# Substitutions in a nanobody against a bacterial Hsp90 activator homologue

The target is a bacterial Activator of Hsp90 ATPase homologue 1/2-like C-terminal domain-containing protein.

Target sequence: MSVSSVLPSGDQATVSVTVTVEPAVAFEVFTQETDLWWRRGLRYRLAGRRPGSLCFEPSVGGRLFESFETPSGTHVHEAGRVTVWQPPSRLVFTWRNANFSAEDDTEVEVLFEPTTSGTRVTVQHRGWSALRPGHPARHGLDGAEFSRMIGLWWGELMTGLRERIETRGAD

Starting nanobody, numbered sequentially rather than by an antibody scheme: QVQLQESGGGLVQPGGSLRLSCAASGSISSINKMGWYRQPPGKQREWVATILNNGLTFYADSVKGRFAISRDNAKNTVYLQMNDLKPEDTAVYYCNAIGRRVSSWGQGTQVTVSS

The two are predicted to dock like this:
Amino acid sequence: MSVSSVLPSGDQATVSVTVTVEPAVAFEVFTQETDLWWRRGLRYRLAGRRPGSLCFEPSVGGRLFESFETPSGTHVHEAGRVTVWQPPSRLVFTWRNANFSAEDDTEVEVLFEPTTSGTRVTVQHRGWSALRPGHPARHGLDGAEFSRMIGLWWGELMTGLRERIETRGAD
Amino acid sequence: QVQLQESGGGLVQPGGSLRLSCAASGSISSINKMGWYRQPPGKQREWVATILNNGLTFYADSVKGRFAISRDNAKNTVYLQMNDLKPEDTAVYYCNAIGRRVSSWGQGTQVTVSS
């Protein structure tokens, strides 16, 4: 019997935004324009505020990766891999923090569902409970606090997505 | 606005080579990346290759080692050198440019690999 039904899950966070474009466009912005809406700074990118790029390779088995220049040349960090590529409605990719060991992994599922005036984009980031409670990626937070932190983190990113979509056709 | 003009498609035998070109004009200073996609007969459009402003390139697994994307900044042109072509490379090839104020596609150029 799992005790997770008594405590708030530390396994996942779910965040949604509504955008004013159809699902195919929302999918395109999420996956092809990632660098333009994914926030900068050390909370969101290894490069921090340095010039760099964050990109999806838009296919099953493709990477989500970050690249930036260092004194020793271009550094490339794989943050994840695409496991489902179903435009316009569904994207799934793995997510690994820099401090994950080889057996650690989490999963991000993104759904793009039509609404009367656009698309609801929903991110579910799951699999965190497979990391040990003392894992550095858990930041010493209990399940409820951890899920809330991840939700706030995605909330800021999804606000960026919405803002990108709102300004994308401004000209 | 960014306008993209593709060229270089054609008919080629298996094992042959083609070089596709994509000339960009307009508000080109706002482009962050350019790439090639292709749509095989009866299939969805699929990604082929990307080049970033810093020169980093990356490729779909099906074309690695055979295709090379490059950029001539003086001409604002991106190329796709396609070597060792196979029948499964038959498709309409599209150029794409993405940037702050840009999401543009070319009209496509047909590549046919047939014996």

All structures and binding outcomes here are computed, not measured.

## Variant 1

Is I98->V, in the binder's CDR3, positive, negative or null for affinity?

Prediction: Positive, most likely. Valine is one carbon shorter than isoleucine but still rests against target E33, on a helix. Binder S103 switches its hydrogen bond from target R168 to E33, while binder Y37 loses its bond to target Q32. The smaller side chain may let the loop settle differently. This variant becomes the current lead.

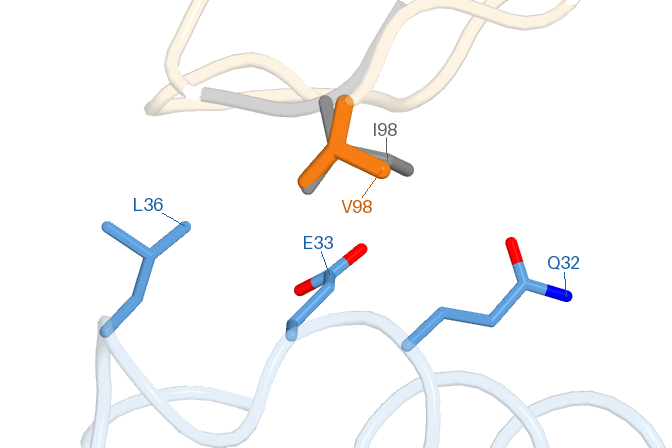
I98->V near target Q32, E33 and L36, with the old side chain gray, the new one orange and target residues blue. Each close-up shows one of several predicted models, with close polar atoms joined by dashes; a bond that most other predictions lack is treated as absent in the text.

## Variant 2

True or false: F58->T, in CDR2, would boost the current lead's affinity.

Prediction: True, affinity goes up. Phenylalanine lies against target C55, E57 and F65. Threonine gives up C55, keeps the others and adds a hydrogen bond to E57, whose carboxylate plausibly prefers a hydroxyl to a ring. Binder L52 shifts from target C55 to F65, and binder Y37 regains its bond to target Q32. The substitution is kept.

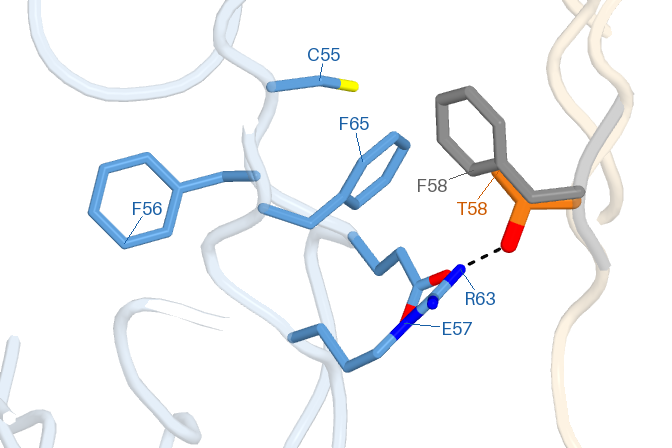
F58->T with target C55, E57, R63 and F65.

## Variant 3

Quick check on N32->H in CDR1 with V98->Y in CDR3: gain, loss or wash?

Prediction: A large loss. Histidine still meets target L36 but lacks asparagine's hydrogen bond to target D35. Tyrosine lies against target E28 and Q32 instead of E33, and binder S103 loses its bond to E33. Both replacements are bulkier and may crowd the site, though their effects cannot be separated.

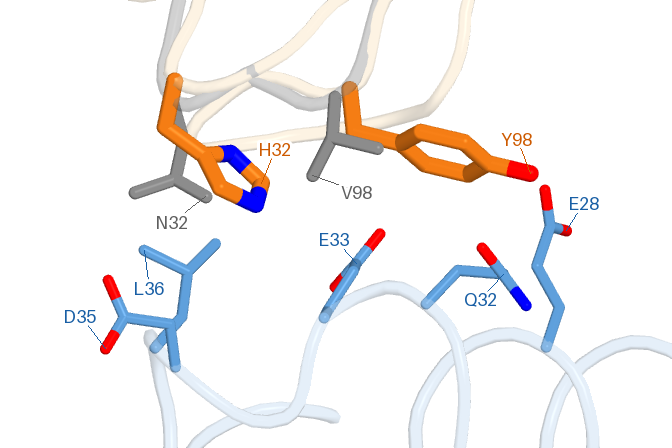
N32->H and V98->Y with target E28, Q32, E33, D35 and L36.

## Variant 4

What do R101->K and S103->N, both in CDR3, do to binding?

Prediction: They impair it. Binder R101 hydrogen-bonds to the backbone of target G169, A170 and D171, whereas lysine only leans on D171. Asparagine at 103 bonds to target E28 and Q32 in place of E33, and binder N32 loses contact with target L36. A looser hold on the target's tail may contribute, but either substitution could be responsible.

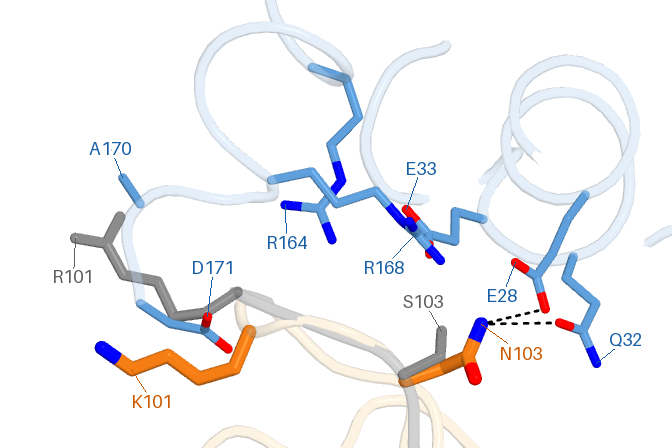
R101->K and S103->N with target E28, Q32, E33, A170 and D171.

## Variant 5

How would you rate N32->D in CDR1 with R100->Y in CDR3: positive, negative or null?

Prediction: Strongly negative, most likely. Binder position 32 loses its hydrogen bond to target D35, and position 100 its backbone bond to target R164. Both new residues merely graze target L36, and binder S103 swings from target E33 to R168. This pair alone cannot show which substitution costs more.

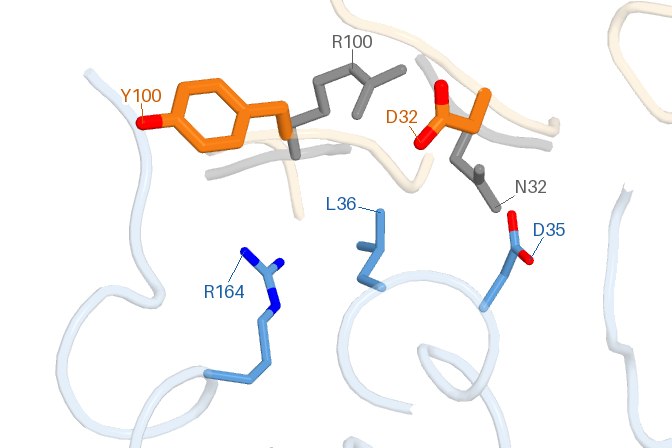
N32->D and R100->Y with target D35, L36 and R164.

## Variant 6

True or false: G99->A with V102->S, both in CDR3, would raise affinity.

Prediction: True, affinity rises. Alanine keeps glycine's backbone hydrogen bond to target R164. Serine brushes target R164 and R168, much as valine brushes R164 and G169, so the contacts do not explain the gain. Alanine might stiffen the loop, or serine might better suit an exposed spot. Both pass into the current lead.

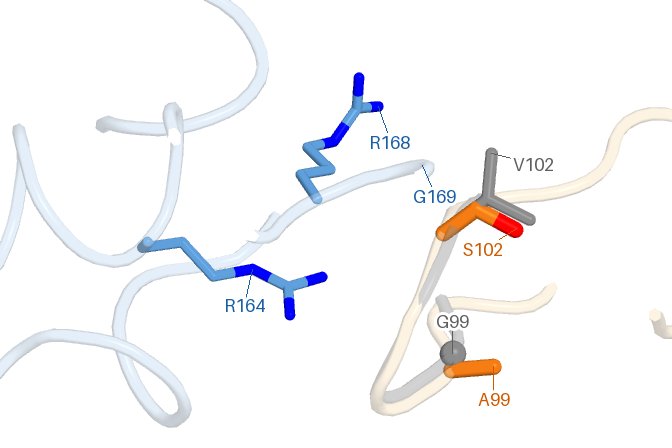
G99->A and V102->S with target R164, R168 and G169.

## Variant 7

N32->D on its own in CDR1: gain, loss or wash?

Prediction: A wash. Aspartate loses the hydrogen bond to target D35 and brings a like charge close to it, yet still fits against D35 and L36. Keeping asparagine's size may matter more than keeping its bond. This also points to R100->Y as the likelier problem in variant 5, although the background differs. The current lead keeps N32.

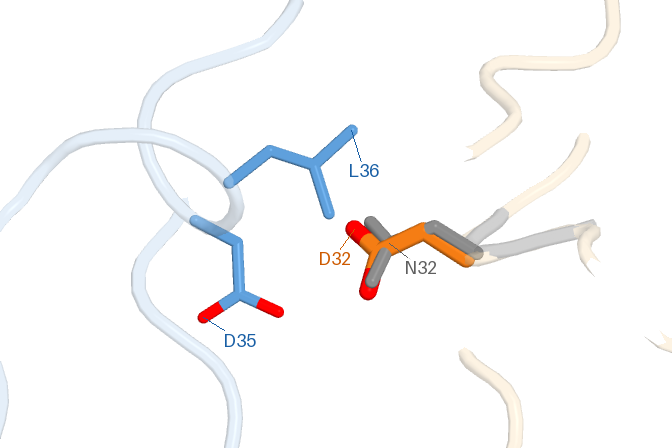
N32->D with target D35 and L36.

## Variant 8

What does S102->K, in CDR3, do to binding?

Prediction: It leaves binding about the same. Serine only skims target R164 and R168, and lysine only skims R168. A positive charge near arginines could be costly, but this side chain probably has room to point into solvent. S102 stays.

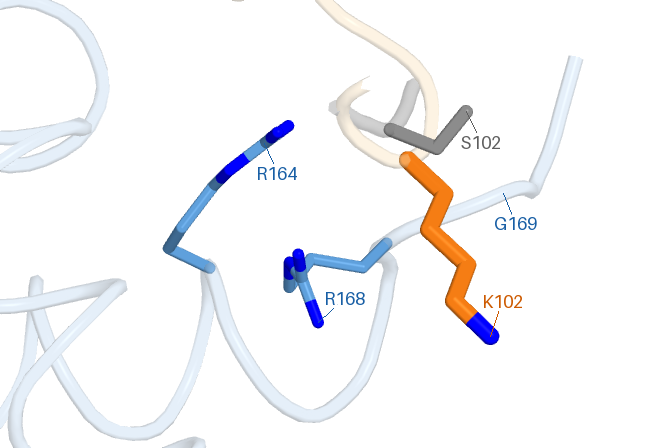
S102->K with target R164, R168 and G169.

## Variant 9

Is N32->F in CDR1 with V98->I in CDR3 positive, negative or null for affinity?

Prediction: Strongly negative, most likely. Phenylalanine touches target L36 but cannot hydrogen-bond to D35. Valine nestles against target E33 and L36, whereas isoleucine here hardly reaches Q32 and E33. The bonds from binder A99 to target R164 and from binder S103 to target E33 also disappear, suggesting that the added bulk displaces CDR3.

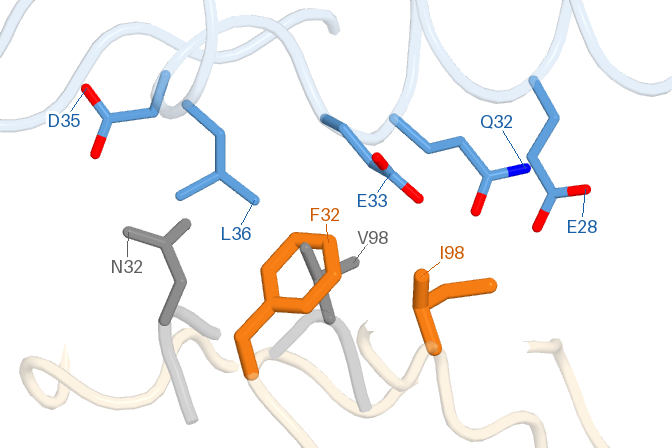
N32->F and V98->I with target Q32, E33, D35 and L36.

## Variant 10

True or false: N32->W, in CDR1, would strengthen binding.

Prediction: False; affinity falls sharply. Tryptophan lies against target D35 and L36 without asparagine's hydrogen bond. Binder K33 gains contact with target Q32 and binder S103 bonds to target E28, but binder L52 leaves target F65. Since aspartate also lacks the D35 bond and is tolerated, the ring's size is the likelier cause.

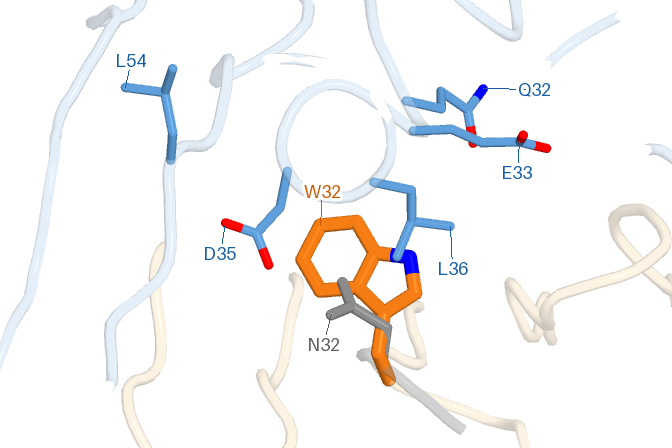
N32->W with target Q32, E33, D35 and L36.

## Variant 11

Quick check on T58->I in CDR2 with R101->N in CDR3: gain, loss or wash?

Prediction: A loss. Isoleucine keeps contact with target F65 but loses both the packing and the hydrogen bond that threonine makes with target E57. Asparagine at 101 preserves the main-chain bond with target G169. The missing hydroxyl at 58 is the more visible explanation, though neither substitution is isolated.

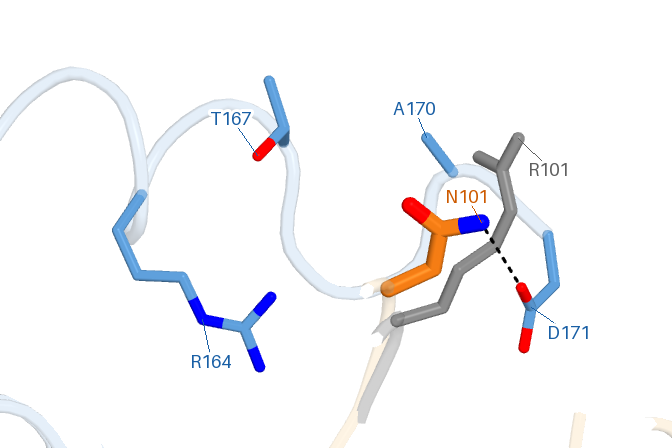
R101->N with target R164, T167, A170 and D171.

## Variant 12

How does N54->Y, in CDR2, affect binding?

Prediction: It impairs binding severely. Asparagine makes only glancing contact with target S67, E69 and T74, while tyrosine settles against target G52 instead. These contacts do not account for so large a drop. The ring may fit poorly, or asparagine may support the shape of the CDR2 turn.

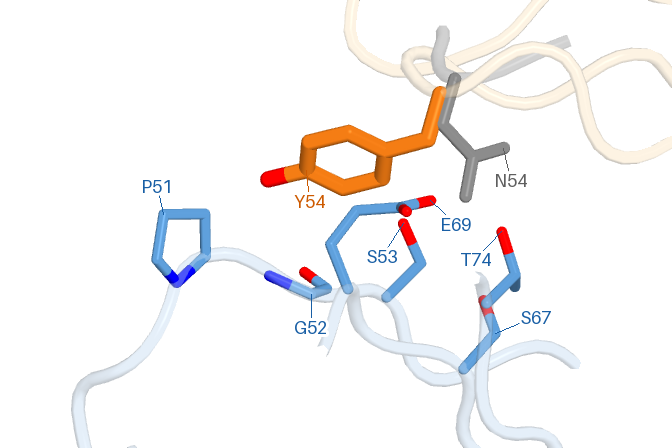
N54->Y with target G52, S67, E69 and T74.

## Variant 13

How would you rate T58->N, in CDR2: positive, negative or null?

Prediction: Strongly negative, most likely. Threonine bonds to target E57 and sits against E57 and F65. The asparagine variant cannot be placed reliably on the target, so its contacts are unknown. Polarity alone seems insufficient here, and threonine's compact pairing of hydroxyl and methyl may be what suits the site.

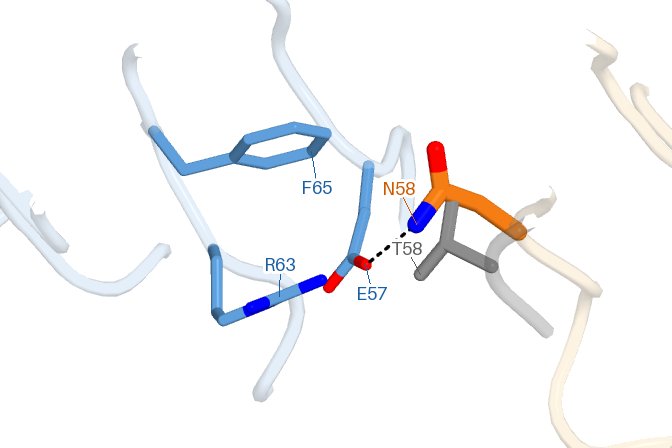
T58->N with target E57, R63 and F65.

## Variant 14

True or false: V98->I alone, restoring the starting CDR3 residue, would boost affinity.

Prediction: False; affinity stays about level. Isoleucine keeps contact with target E33 but not L36, and binder S103 trades target E33 for E28. Valine's advantage in variant 1 therefore seems to depend on the surrounding sequence, and N32->F becomes the likelier cause of the drop in variant 9. V98 stays.

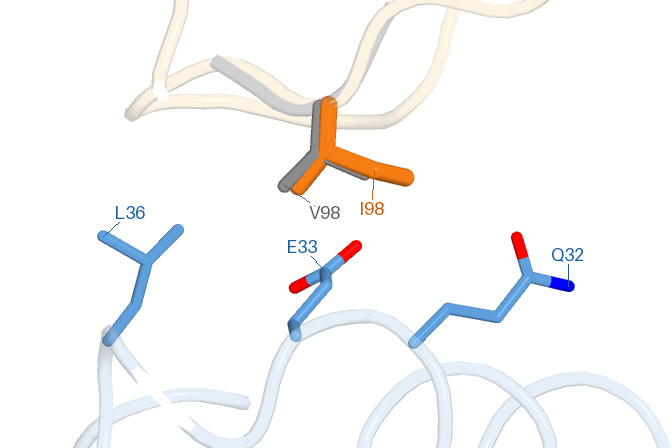
V98->I with target Q32, E33 and L36.

## Variant 15

N32->Y in CDR1: gain, loss or wash?

Prediction: A large loss. Tyrosine keeps contact with target L36, but its hydroxyl does not replace asparagine's bond to D35. Binder S103 moves from target E33 to E28, a shift tolerated in variant 14. The simplest reading is again that a ring is too large for this spot.

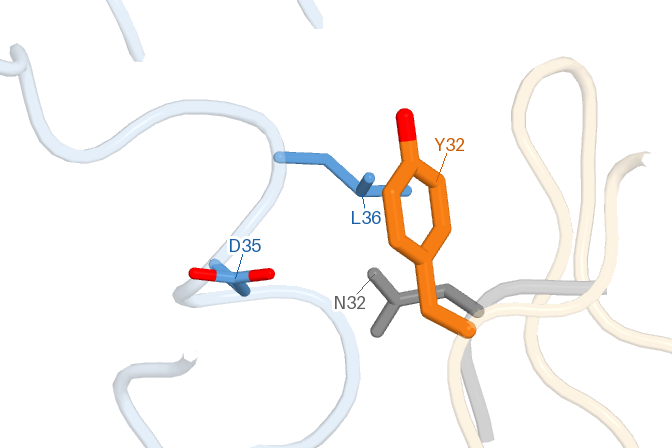
N32->Y with target D35 and L36.

## Variant 16

What does R100->K, in CDR3, do to binding?

Prediction: It leaves binding essentially unchanged. The hydrogen bond to target R164 comes from the binder's backbone, and lysine preserves it. A long, flexible side chain may allow a loop shape that the tyrosine in variant 5 does not. The current lead keeps R100.

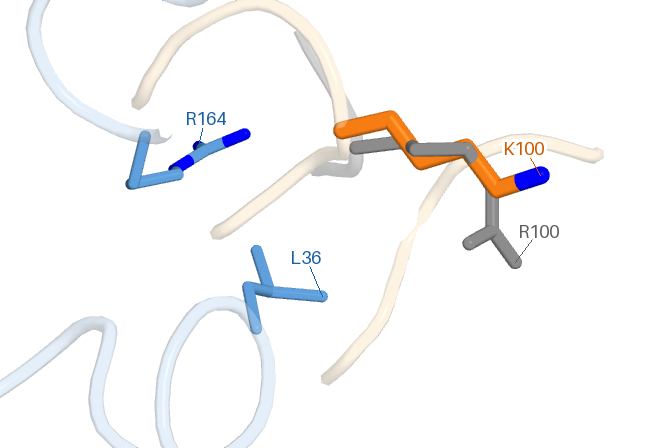
R100->K with target L36 and R164.

## Variant 17

Is K33->T, in CDR1, positive, negative or null for affinity?

Prediction: Strongly negative, most likely. Lysine hydrogen-bonds to the backbone of target Q32, while threonine makes no lasting contact with the target. It is probably too short to span the gap, and it also removes a positive charge beside an acidic helix.

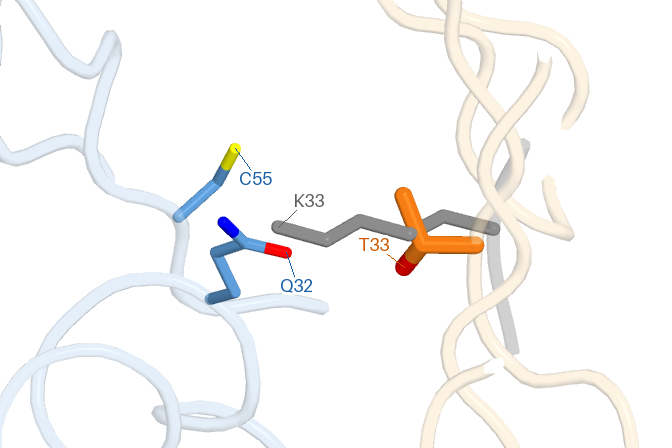
K33->T with target Q32 and C55.

## The best design

Variant 6 is the best overall. It carries F58->T, I98->V, G99->A and V102->S, and is predicted to bind far better than the starting nanobody, with a confidently modelled interface.

Final sequence: QVQLQESGGGLVQPGGSLRLSCAASGSISSINKMGWYRQPPGKQREWVATILNNGLTTYADSVKGRFAISRDNAKNTVYLQMNDLKPEDTAVYYCNAVARRSSSWGQGTQVTVSS

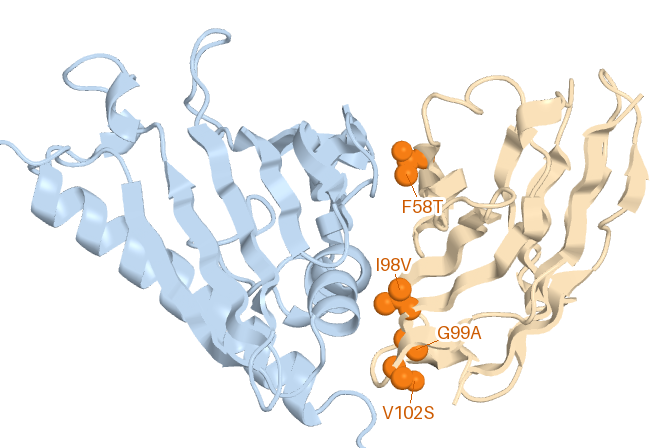
The whole final complex, with the target pale blue, the binder pale orange and side chains that differ from the start as orange spheres.

## What this target wants from a binder

Along the target's acidic helical stretch from E28 to L36, the predictions favor compact side chains and well-placed hydrogen bond donors. Binder position 32 suits asparagine or the similarly sized aspartate, and position 33 suits lysine, which reaches the target's backbone. Position 98 takes valine, with isoleucine comparable in the final background. Binder S103 and W105 bond to target E33 and E28, respectively.

Around target E57 and F65, the predictions favor threonine at binder position 58, which offers both a hydrogen bond and a small nonpolar surface. Binder L52 and L56 cover target F65, and framework Y37 and W47 cover target P58, though no variant tests these residues.

Near the target's C-terminus, binder positions 99 to 101 hold target R164 and G169 through backbone bonds, so loop shape probably matters. The predictions favor A99 paired with S102, and tolerate lysine at 100 or 102.

They disfavor rings at binder position 32, tyrosine at 54, threonine at 33, asparagine at 58 and, less certainly, tyrosine at 100. Every variant that introduces an aromatic ring is predicted to bind far worse, so the predictions favor modest side chains that preserve the fit of the loops.